Redesigning a minibinder against a ricin-type lectin: worked problems

The target is a ricin-type beta-trefoil lectin protein from Pseudomonadota; the sequence shown may be one domain of it.

Target sequence: MEFVAGKKYKIVNRDSKRVLADSGGKLIVYDGPDQPDQYWFVLDFGAQGYRLMNAVHLGAVIADSGGNPIAYQGPDQPDQYWNIYLDGDGYILRCRPSGDALADVNGLRVSPASGGVQSNQHWLFV

Starting minibinder sequence: QYPRDPRRDREITDEELLRNLKEFGRNVFRKFREALRSGSSGNVRPYASAIRVYLDIKFELLERMQ

Backbone model:
């Protein structure tokens, strides 16, 4: 399913079915009940890429902090910008500076670009 | 790398949310101004979407705080 910039979505891992959530300041993948902190606005910044802002923790965006995916509220940094593109029926989210892809590998992580596209790097916007 | 913020481990007030959102908004408008200075009209169209989202969220929060 394609996303529309400016709308909010749950971001679901295609393999694990777990959703991205900002759980009290910690970015996690979660397989429990639907909660408001599981929704993210998709914000288009043109050539700079996308930012994903939490719908209840307003101002907090997904960032790749030196290989650690976090939900961060604070100054704008390049590691908060993502290339999001469709690969088959799922989206790949690559952090702009590193090229590393958001993945659920028994927990949330980023996977190196050098490893190529892996199944656990596919996400659905619902 | 990023310091843990214990304030985000608990419920925050609407005033705190608005402050955080306004800081985010300043960043969005700074990026918009940078795009304008580059002289490329194509670079600003995506920013219109981000600005609309920010304003919609801001007004919704302000209504809730009344």
């Amino acid at each position: 399913m394609e996303f529309v910039a400016g709308k909010k979505y749950k971001i679901v891992n295609r393999d694990s079915k777990r959703v991205l959530a900002d759980s009290g300041g910690k970015l996690i993948v979660y397989d429990g009940p639907d909660q408001p902190d599981q929704y993210w606005f998709v914000l288009d910044f043109g050539a700079q890429g996308y930012r994903l802002m939490n719908a209840v923790h307003l101002g907090a965006v997904i960032a790749d902090s030196g290989g650690n995916p976090i939900a961060y509220q604070g100054p704008d940094q390049p590691d908060q910008y993502w290339n999001i593109y469709l690969d088959g029926d799922g989206y790949i989210l690559r952090c702009r500076p590193s090229g590393d892809a958001l993945a659920d590998v028994n927990g949330l992580r980023v996977s190196p670009a050098s490893g190529g596209v892996q199944s656990n790097q596919h996400w659905l916007f619902v | 790398q990023y310091p843990r913020d214990p304030r985000r481990d608990r419920e925050i007030t609407d005033e705190e949310l608005l402050r955080n959102l306004k800081e985010f908004g300043r960043n969005v408008f700074r990026k918009f101004r940078e795009a304008l200075r580059s002289g490329s009209s194509g670079n600003v169209r995506p920013y219109a979407s981000a600005i609309r989202v920010y304003l919609d969220i801001k007004f919704e929060l302000l209504e809730r705080m009344q």

The structures are models, and every effect on binding is a prediction from scoring those modelled interfaces; nothing here is measured.

Problem: The starting design is the first incumbent, the design to beat. A mutant carries two substitutions, K31G in helix 1 and P46V in helix 2. How is it predicted to fare against the target compared with the incumbent?

Solution: It is predicted to fare far worse, and the incumbent stays. In the incumbent, the binder's K31 packs against the target's Q48 and forms a salt bridge with D76, while P46 packs on the target's D44, F45 and G46. The mutant gives no reliable modelled pose, so its new contacts cannot be read. Glycine has no side chain to replace lysine's charge, which probably hurts, but the share owed to P46V is unknown.

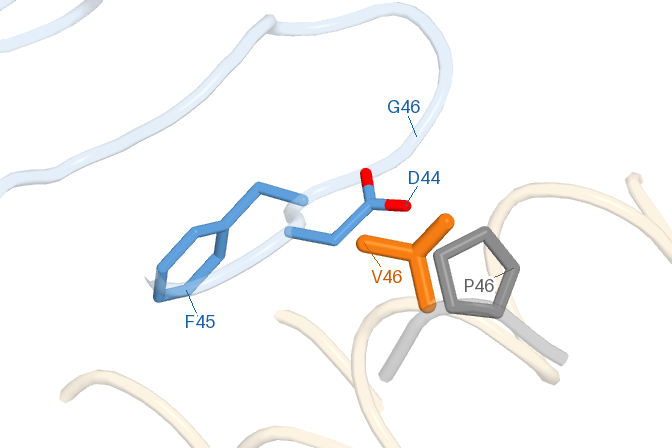
Close-up of P46V laid onto the earlier design's pose, with the old side chain gray, the new one orange and the target's D44, F45 and G46 blue. Only one of the repeated predictions is pictured each time, with dashes for its possible hydrogen bonds; the text counts only contacts that most of the models share.

Problem: The next mutant combines F24Y in helix 1 with P46K in helix 2. Is it predicted to be a tighter or a looser binder than the incumbent?

Solution: Much looser, by prediction, so neither substitution is kept. The binder's F24 sits among the target's L43, R51, M53, G59 and V61, a largely apolar setting. Tyrosine keeps the aromatic ring but adds a polar hydroxyl, which may be poorly tolerated there. P46K changes a second contact site at the same time, and the model settles on no dependable pose, so the two effects cannot be separated.

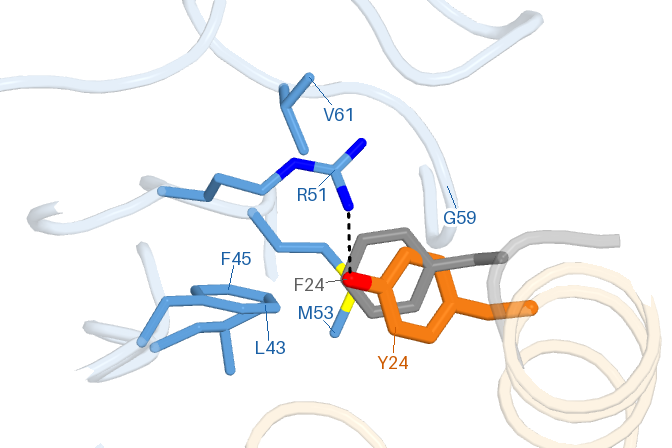
Close-up of F24Y with the target's L43, F45, R51, M53, G59 and V61.

Problem: Now take R8L, in the loop before helix 1, together with I57L in helix 2. What are these substitutions predicted to do to binding?

Solution: Binding is predicted to become much stronger, and both substitutions are carried forward in a new incumbent. This is surprising at position 8: R8 makes a salt bridge with the target's D22 and hydrogen bonds to the backbone of G25 and A71, whereas L8 only grazes G24, G25 and K26. L57 still packs on F41 and L58, as I57 does. Elsewhere, the binder's Y2 gains packing on the target's Q77 and D79 and a hydrogen bond to Q80. Those gains may help, but the contacts do not fully explain the result.

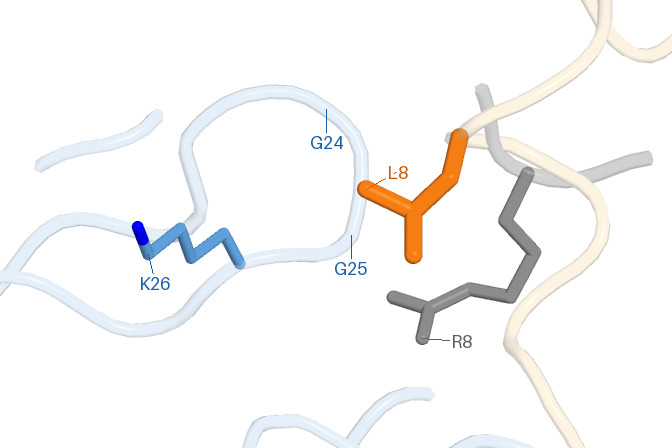
Close-up of R8L, the old binder laid onto the new pose, with the target's G24, G25 and K26.

Problem: Starting from that new incumbent, a mutant takes L17Y in helix 1 and P46R in helix 2. How is it predicted to fare?

Solution: Far worse, according to the prediction, and the incumbent is unchanged. The binder's L17 packs on the target's H57 and L58, and P46 on D44 and G46. With both replaced, no trustworthy pose emerges. Tyrosine is bulkier and more polar than leucine, so it may not fit the space L17 fills, though the pairing leaves the blame undecided.

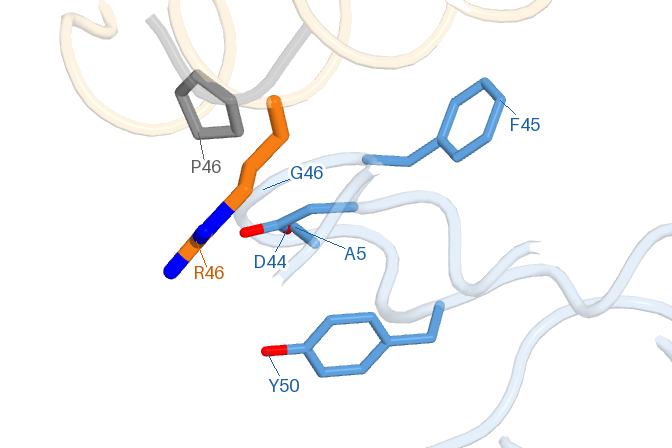
Close-up of P46R laid onto the earlier design's pose, with the target's A5, D44, F45, G46 and Y50.

Problem: Keep P46R, but pair it with N27R in helix 1 instead. Relative to the incumbent, is this mutant predicted to bind more tightly or more loosely?

Solution: More loosely, by a wide predicted margin; it is set aside. The incumbent's N27 packs on the target's D76. An arginine might be expected to welcome that acidic neighbor, yet the model finds no pose it can support. One possible reason is size, since arginine is much longer than asparagine. As before, P46R is present too, so neither substitution can be singled out.

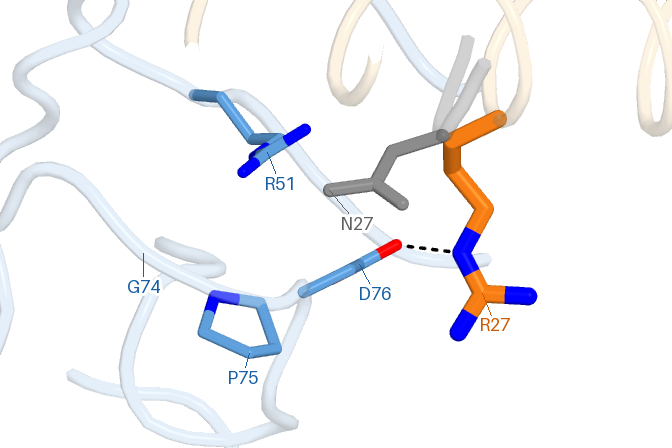
Close-up of N27R with the target's R51, G74, P75 and D76.

Problem: This time P46R comes with D9A, in the loop before helix 1. What is the predicted consequence for binding?

Solution: Binding is predicted to weaken greatly, and the incumbent remains. Neither D9 nor A9 makes a steady contact with the target. R46 keeps P46's packing on D44 and G46 and adds a salt bridge with D44, a sensible match of opposite charges. The binder shifts, however, and Y2 loses its packing on the target's S65, I70 and Y72. That loss may contribute, but the contacts do not reveal which substitution prompts it.

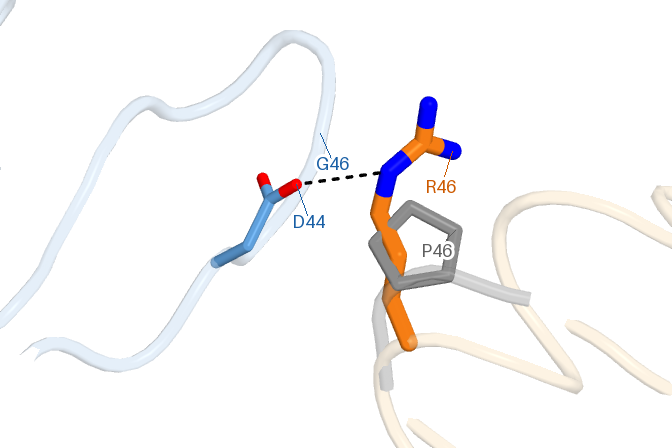
Close-up of P46R with the target's D44 and G46.

Problem: A similar mutant pairs P46R with R10A, also in the loop before helix 1. How does it compare with the incumbent in the predictions?

Solution: It compares far worse and is not adopted. R10 has no steady target contact before or after the change, and R46 again packs on D44 and G46 while forming its salt bridge with D44. In helix 2, V53 gains packing on the target's A5. Against that, Y2 gives up its contacts with Q77, D79 and Q80. Losing them may matter, but the size of the predicted drop is not clearly explained.

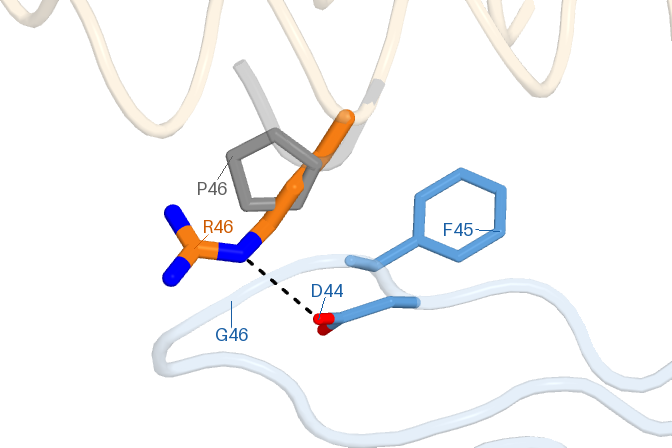
Close-up of P46R with the target's D44, F45 and G46.

Problem: Two helix 1 positions change together in the mutant L17A, F24S. Is it predicted to be a tighter or looser binder than the incumbent?

Solution: Looser by far, as modelled, so both original residues stay. A17 has only a slight contact with the target's L58, where L17 packs on H57 and L58. S24 keeps packing on G59 and hydrogen-bonds to R51, but no longer packs on L43, M53 or V61. The pose also moves, taking Y2 to a different patch. The likely problem is lost apolar surface, with the two substitutions sharing the blame in unknown proportions.

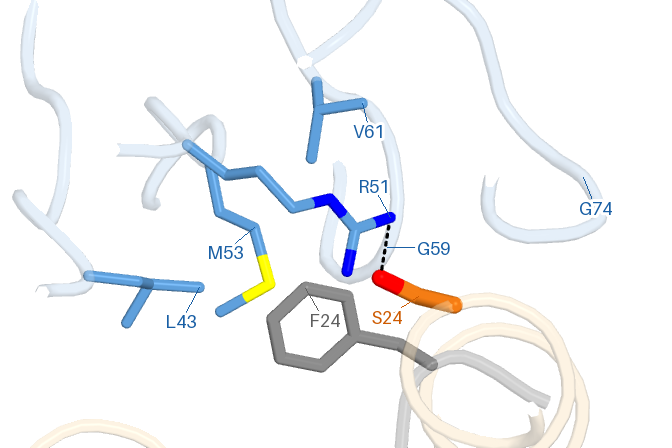
Close-up of F24S with the target's L43, R51, M53, G59, V61 and G74.

Problem: L17Y and N27R, both in helix 1, are now tried together. What effect on binding is predicted?

Solution: Much weaker binding is predicted, and the incumbent holds. Y17 still packs on the target's L58 but drops H57. R27 leaves D76 and instead packs on G74 and hydrogen-bonds to its backbone. The pose shifts, and the binder's R7 loses packing on G25 and H57. The larger side chains may be displacing the helix, an inference that covers the pair rather than either one alone.

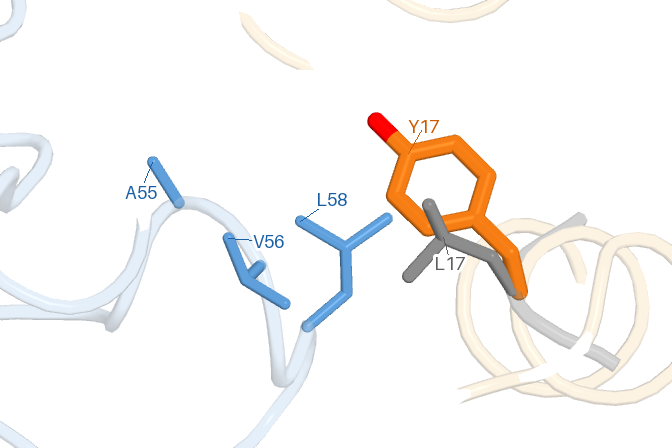
Close-up of L17Y, the old binder laid onto the new pose, with the target's A55, V56 and L58.

Problem: Another helix 1 pair is E23N and F24M. How is this mutant predicted to fare against the incumbent?

Solution: Far worse, in the predictions, and neither substitution is kept. E23 hydrogen-bonds to the target's Q73 and packs on G74 and P75; N23, with a shorter side chain, makes no steady contact. M24 packs only on R51, although methionine is also apolar. The pose shifts as well. Methionine lacks phenylalanine's aromatic ring, which may be why it cannot replace the broad packing, but E23N could be as much to blame.

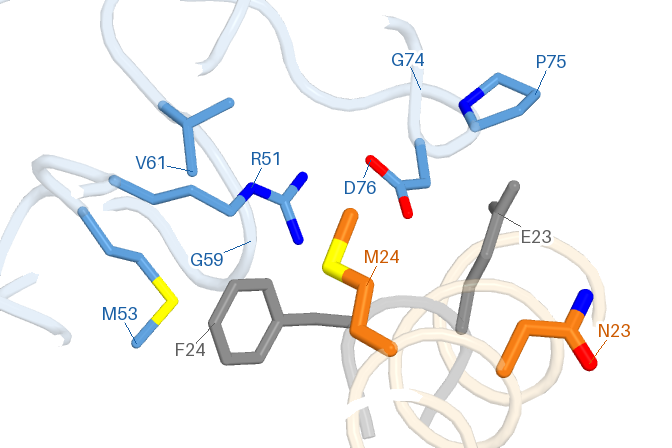
Close-up of F24M and E23N with the target's R51, M53, G59, V61, G74, P75 and D76.

Problem: A mutant changes the binder's tail with Y2S and helix 2 with P46R. Tighter or looser than the incumbent, by prediction?

Solution: Looser, plainly though not drastically, and the incumbent stays. Y2 packs on the target's A63, S65, I70, Y72, Q77 and D79 and hydrogen-bonds to D79 and Q80. S2 merely skims V29, Y30 and D31. R46 does form its salt bridge with D44, but R7 loses its own with D22 as the pose shifts. Serine is probably too small to replace tyrosine's ring, though P46R again travels with it.

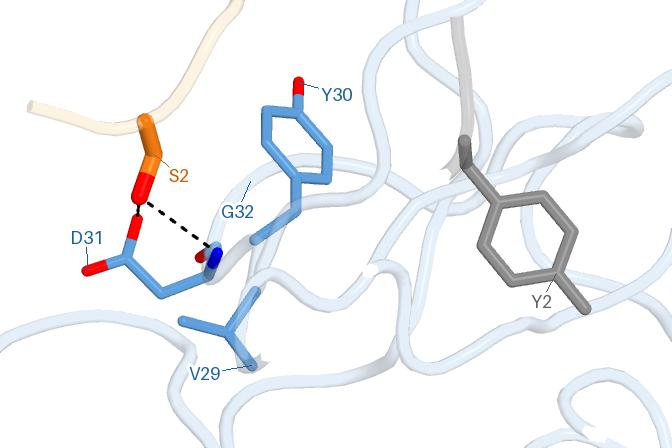
Close-up of Y2S, the old binder laid onto the new pose, with the target's V29, Y30, D31 and G32.

Problem: Suppose position 2 becomes methionine instead, in the mutant Y2M, S49R, where S49 lies in helix 2. What happens to predicted binding?

Solution: It becomes weaker, again by a plain margin, and the incumbent is retained. M2 finds no steady place on the target, so tyrosine's packing and hydrogen bonds disappear. Position 49 is marginal either way: S49 lightly touches A5 and G6, R49 only A5. R7's salt bridge with D22 is lost here too. Methionine is apolar but has neither a ring nor a hydroxyl, a plausible reason for the loss.

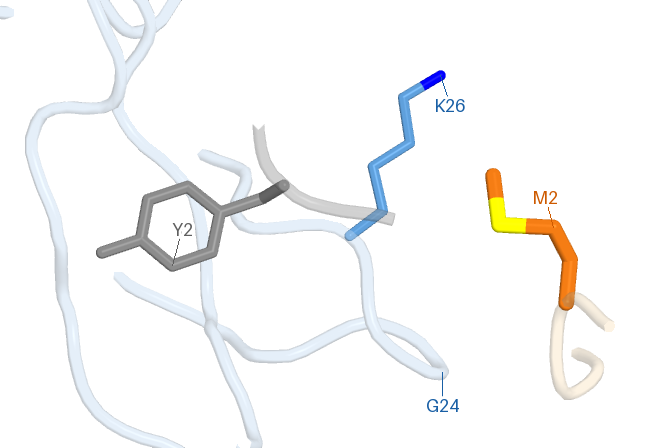
Close-up of Y2M, the old binder laid onto the new pose, with the target's G24 and K26.

Problem: Back in helix 1, E23S is combined with N27K. How does this mutant fare in the predictions?

Solution: Far worse than the incumbent, which therefore stands. E23 normally hydrogen-bonds to the target's Q73 and packs on G74 and P75, and N27 packs on D76. The mutant yields no pose worth interpreting. Serine is shorter than glutamate and uncharged, so it may fail to reach Q73. Lysine's charge should suit D76, yet it does not rescue the pair.

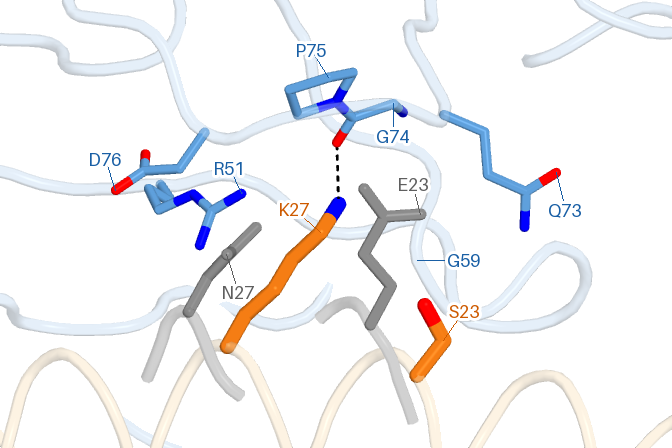
Close-up of N27K and E23S with the target's R51, G59, Q73, G74, P75 and D76.

Problem: Two other helix 1 positions change in the mutant N20R, V28I. Is it predicted to bind more tightly or more loosely?

Solution: Neither; predicted affinity is about the same, and the incumbent is kept. R20 still packs on the target's Q73, without N20's hydrogen bond, and the binder's I28 packs on F45 just as V28 does. Valine and isoleucine are both apolar, so that swap is mild. Y2 moves from S65, I70 and Y72 to the target's S23, I28 and Y30, apparently without a net predicted cost.

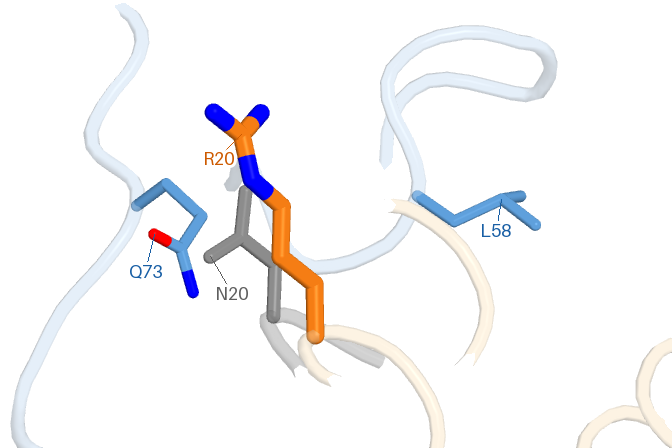
Close-up of N20R with the target's L58 and Q73.

Problem: D5S, in the loop before helix 1, joins K31R in helix 1. What is the predicted consequence for binding?

Solution: Essentially none, so the incumbent is left as it is. S5 loses D5's packing on the target's G25. R31 keeps K31's packing on F45 and Q48 and its salt bridge with D76, and exchanges a hydrogen bond to Q48 for one to Y81. Both lysine and arginine are long and positively charged, which probably explains why the exchange is tolerated.

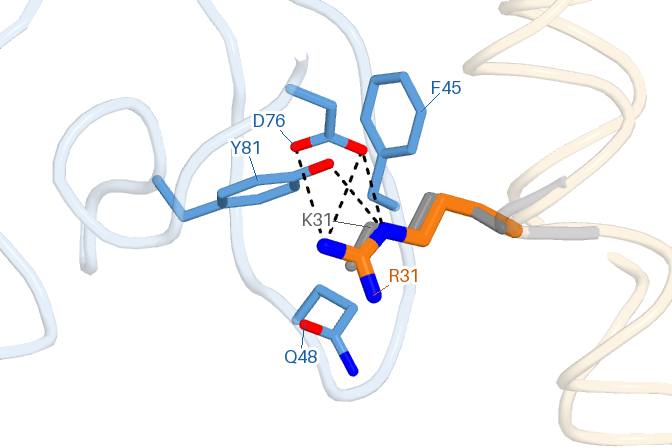
Close-up of K31R with the target's F45, Q48, D76 and Y81.

Problem: P46R returns, now beside V44A, another helix 2 substitution. How is the mutant predicted to fare?

Solution: It is predicted to fare better, and both substitutions join the incumbent. R46 retains the packing on the target's D44 and G46 and adds a salt bridge with D44. Position 44 of the binder makes no steady contact before or after, but nearby N43 gains a hydrogen bond to the backbone of A47. The new charge pairing probably helps, yet it also appears in mutants that fare worse, so P46R cannot take the credit alone.

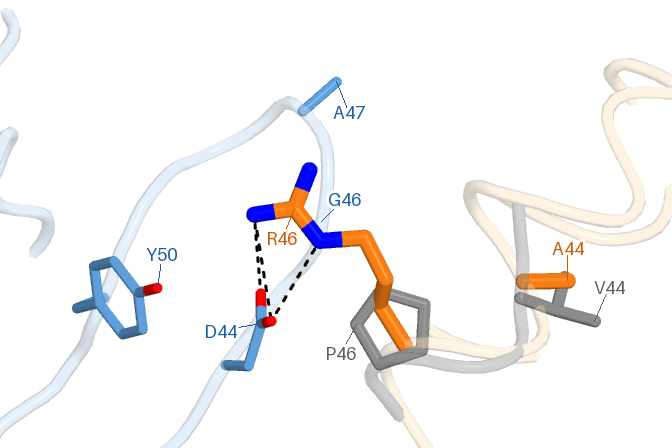
Close-up of P46R and V44A with the target's D44, G46, A47 and Y50.

Problem: From this updated incumbent, a mutant takes R7F in the loop and K58L in helix 2. Is its predicted binding tighter or looser?

Solution: Looser, and by a large margin, so the incumbent is not replaced. R7 forms a salt bridge with the target's D22, hydrogen-bonds to H57 and packs on G24, G25 and H57. F7 has no steady contact at all. Phenylalanine carries no charge to pair with D22, the likeliest reason for the drop. Position 58 touches nothing steadily in either version, though its influence is not tested separately.

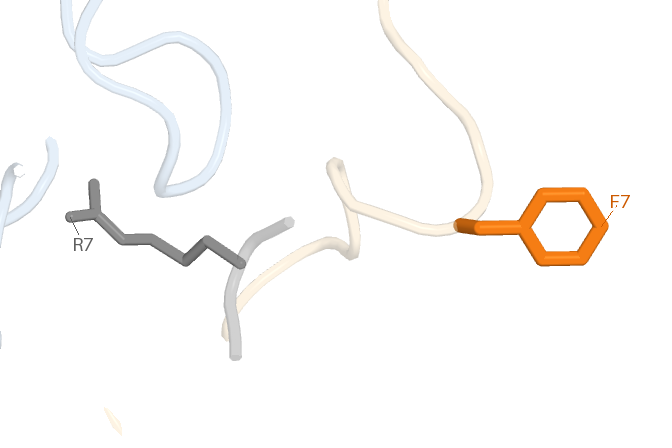
Close-up of R7F, the old binder laid onto the new pose, with no target residue close enough to be drawn.

Problem: Consider L17M with N27I, both in helix 1. What do they do to binding, according to the predictions?

Solution: They weaken it greatly, and the incumbent stays. M17 only brushes V56 and L58 of the target, where L17 packs on H57 and L58. I27 still packs on D76 but loses N27's hydrogen bonds to R51 and D76, as expected of a side chain with no polar group. E23 also loses its contacts with Q73 and G74. How much each substitution costs is unresolved.

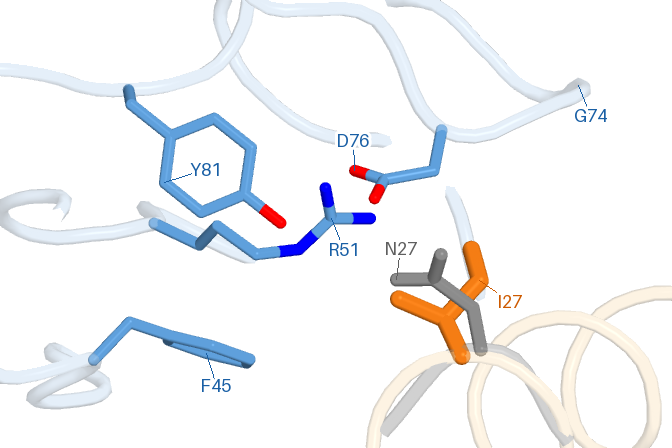
Close-up of N27I with the target's F45, R51, G74, D76 and Y81.

Problem: The last mutant pairs D5S in the loop with L17Y in helix 1. How is it predicted to compare with the incumbent?

Solution: Far worse, so nothing changes. D5 only lightly touches the target's G25 and A71, whereas L17 packs on H57 and L58. No dependable pose is modelled. D5S is roughly neutral beside K31R, which makes the bulkier, more polar Y17 the likelier culprit, though this pair does not prove it.

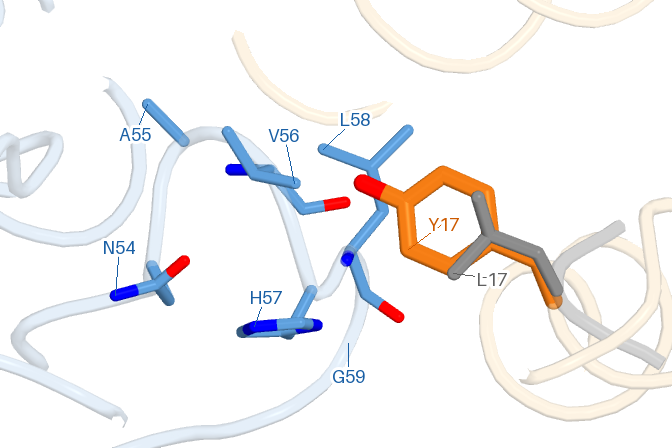
Close-up of L17Y laid onto the earlier design's pose, with the target's N54, A55, V56, H57, L58 and G59.

The overall best is therefore the incumbent carrying R8L, V44A, P46R and I57L, predicted to bind far better than the starting design.

Final minibinder sequence: QYPRDPRLDREITDEELLRNLKEFGRNVFRKFREALRSGSSGNARRYASAIRVYLDLKFELLERMQ

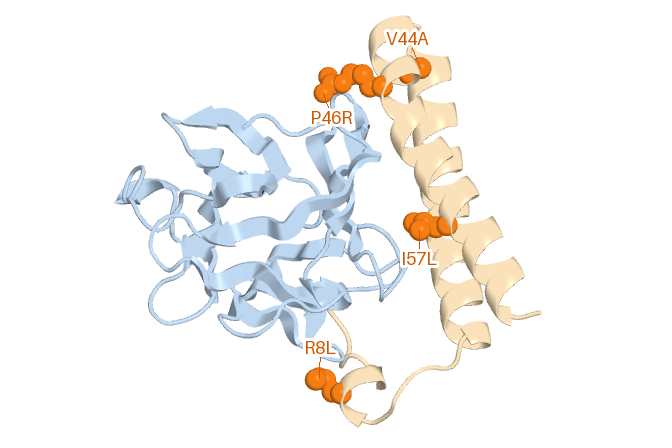
The whole final complex, target pale blue and binder pale orange, with the side chains that differ from the start as orange spheres.

Problem: What does this target want from a binder, as far as these predictions go?

Solution: They favor an apolar core in helix 1. F24 suits the pocket around the target's L43, M53 and V61; tyrosine, serine and methionine all appear in poorer mutants. Leucine is favored at 17, against H57 and L58, over tyrosine, alanine and methionine. In helix 2, V53 and L57 add apolar packing on F41. Around this core, polar partners matter: R7 for D22 and H57, E23 for Q73, N27 for R51 and D76, and a long positive side chain at 31 for D76. At position 2, tyrosine is favored over serine and methionine. R46 offers a charge match to D44, but its benefit is seen only alongside V44A. Positions 5, 20 and 28 look more forgiving. The predictions advise against adding bulk or polarity at 17, putting polar groups at 24, or removing the charge at 7. Because every mutant changes two positions, these remain leanings, not isolated effects.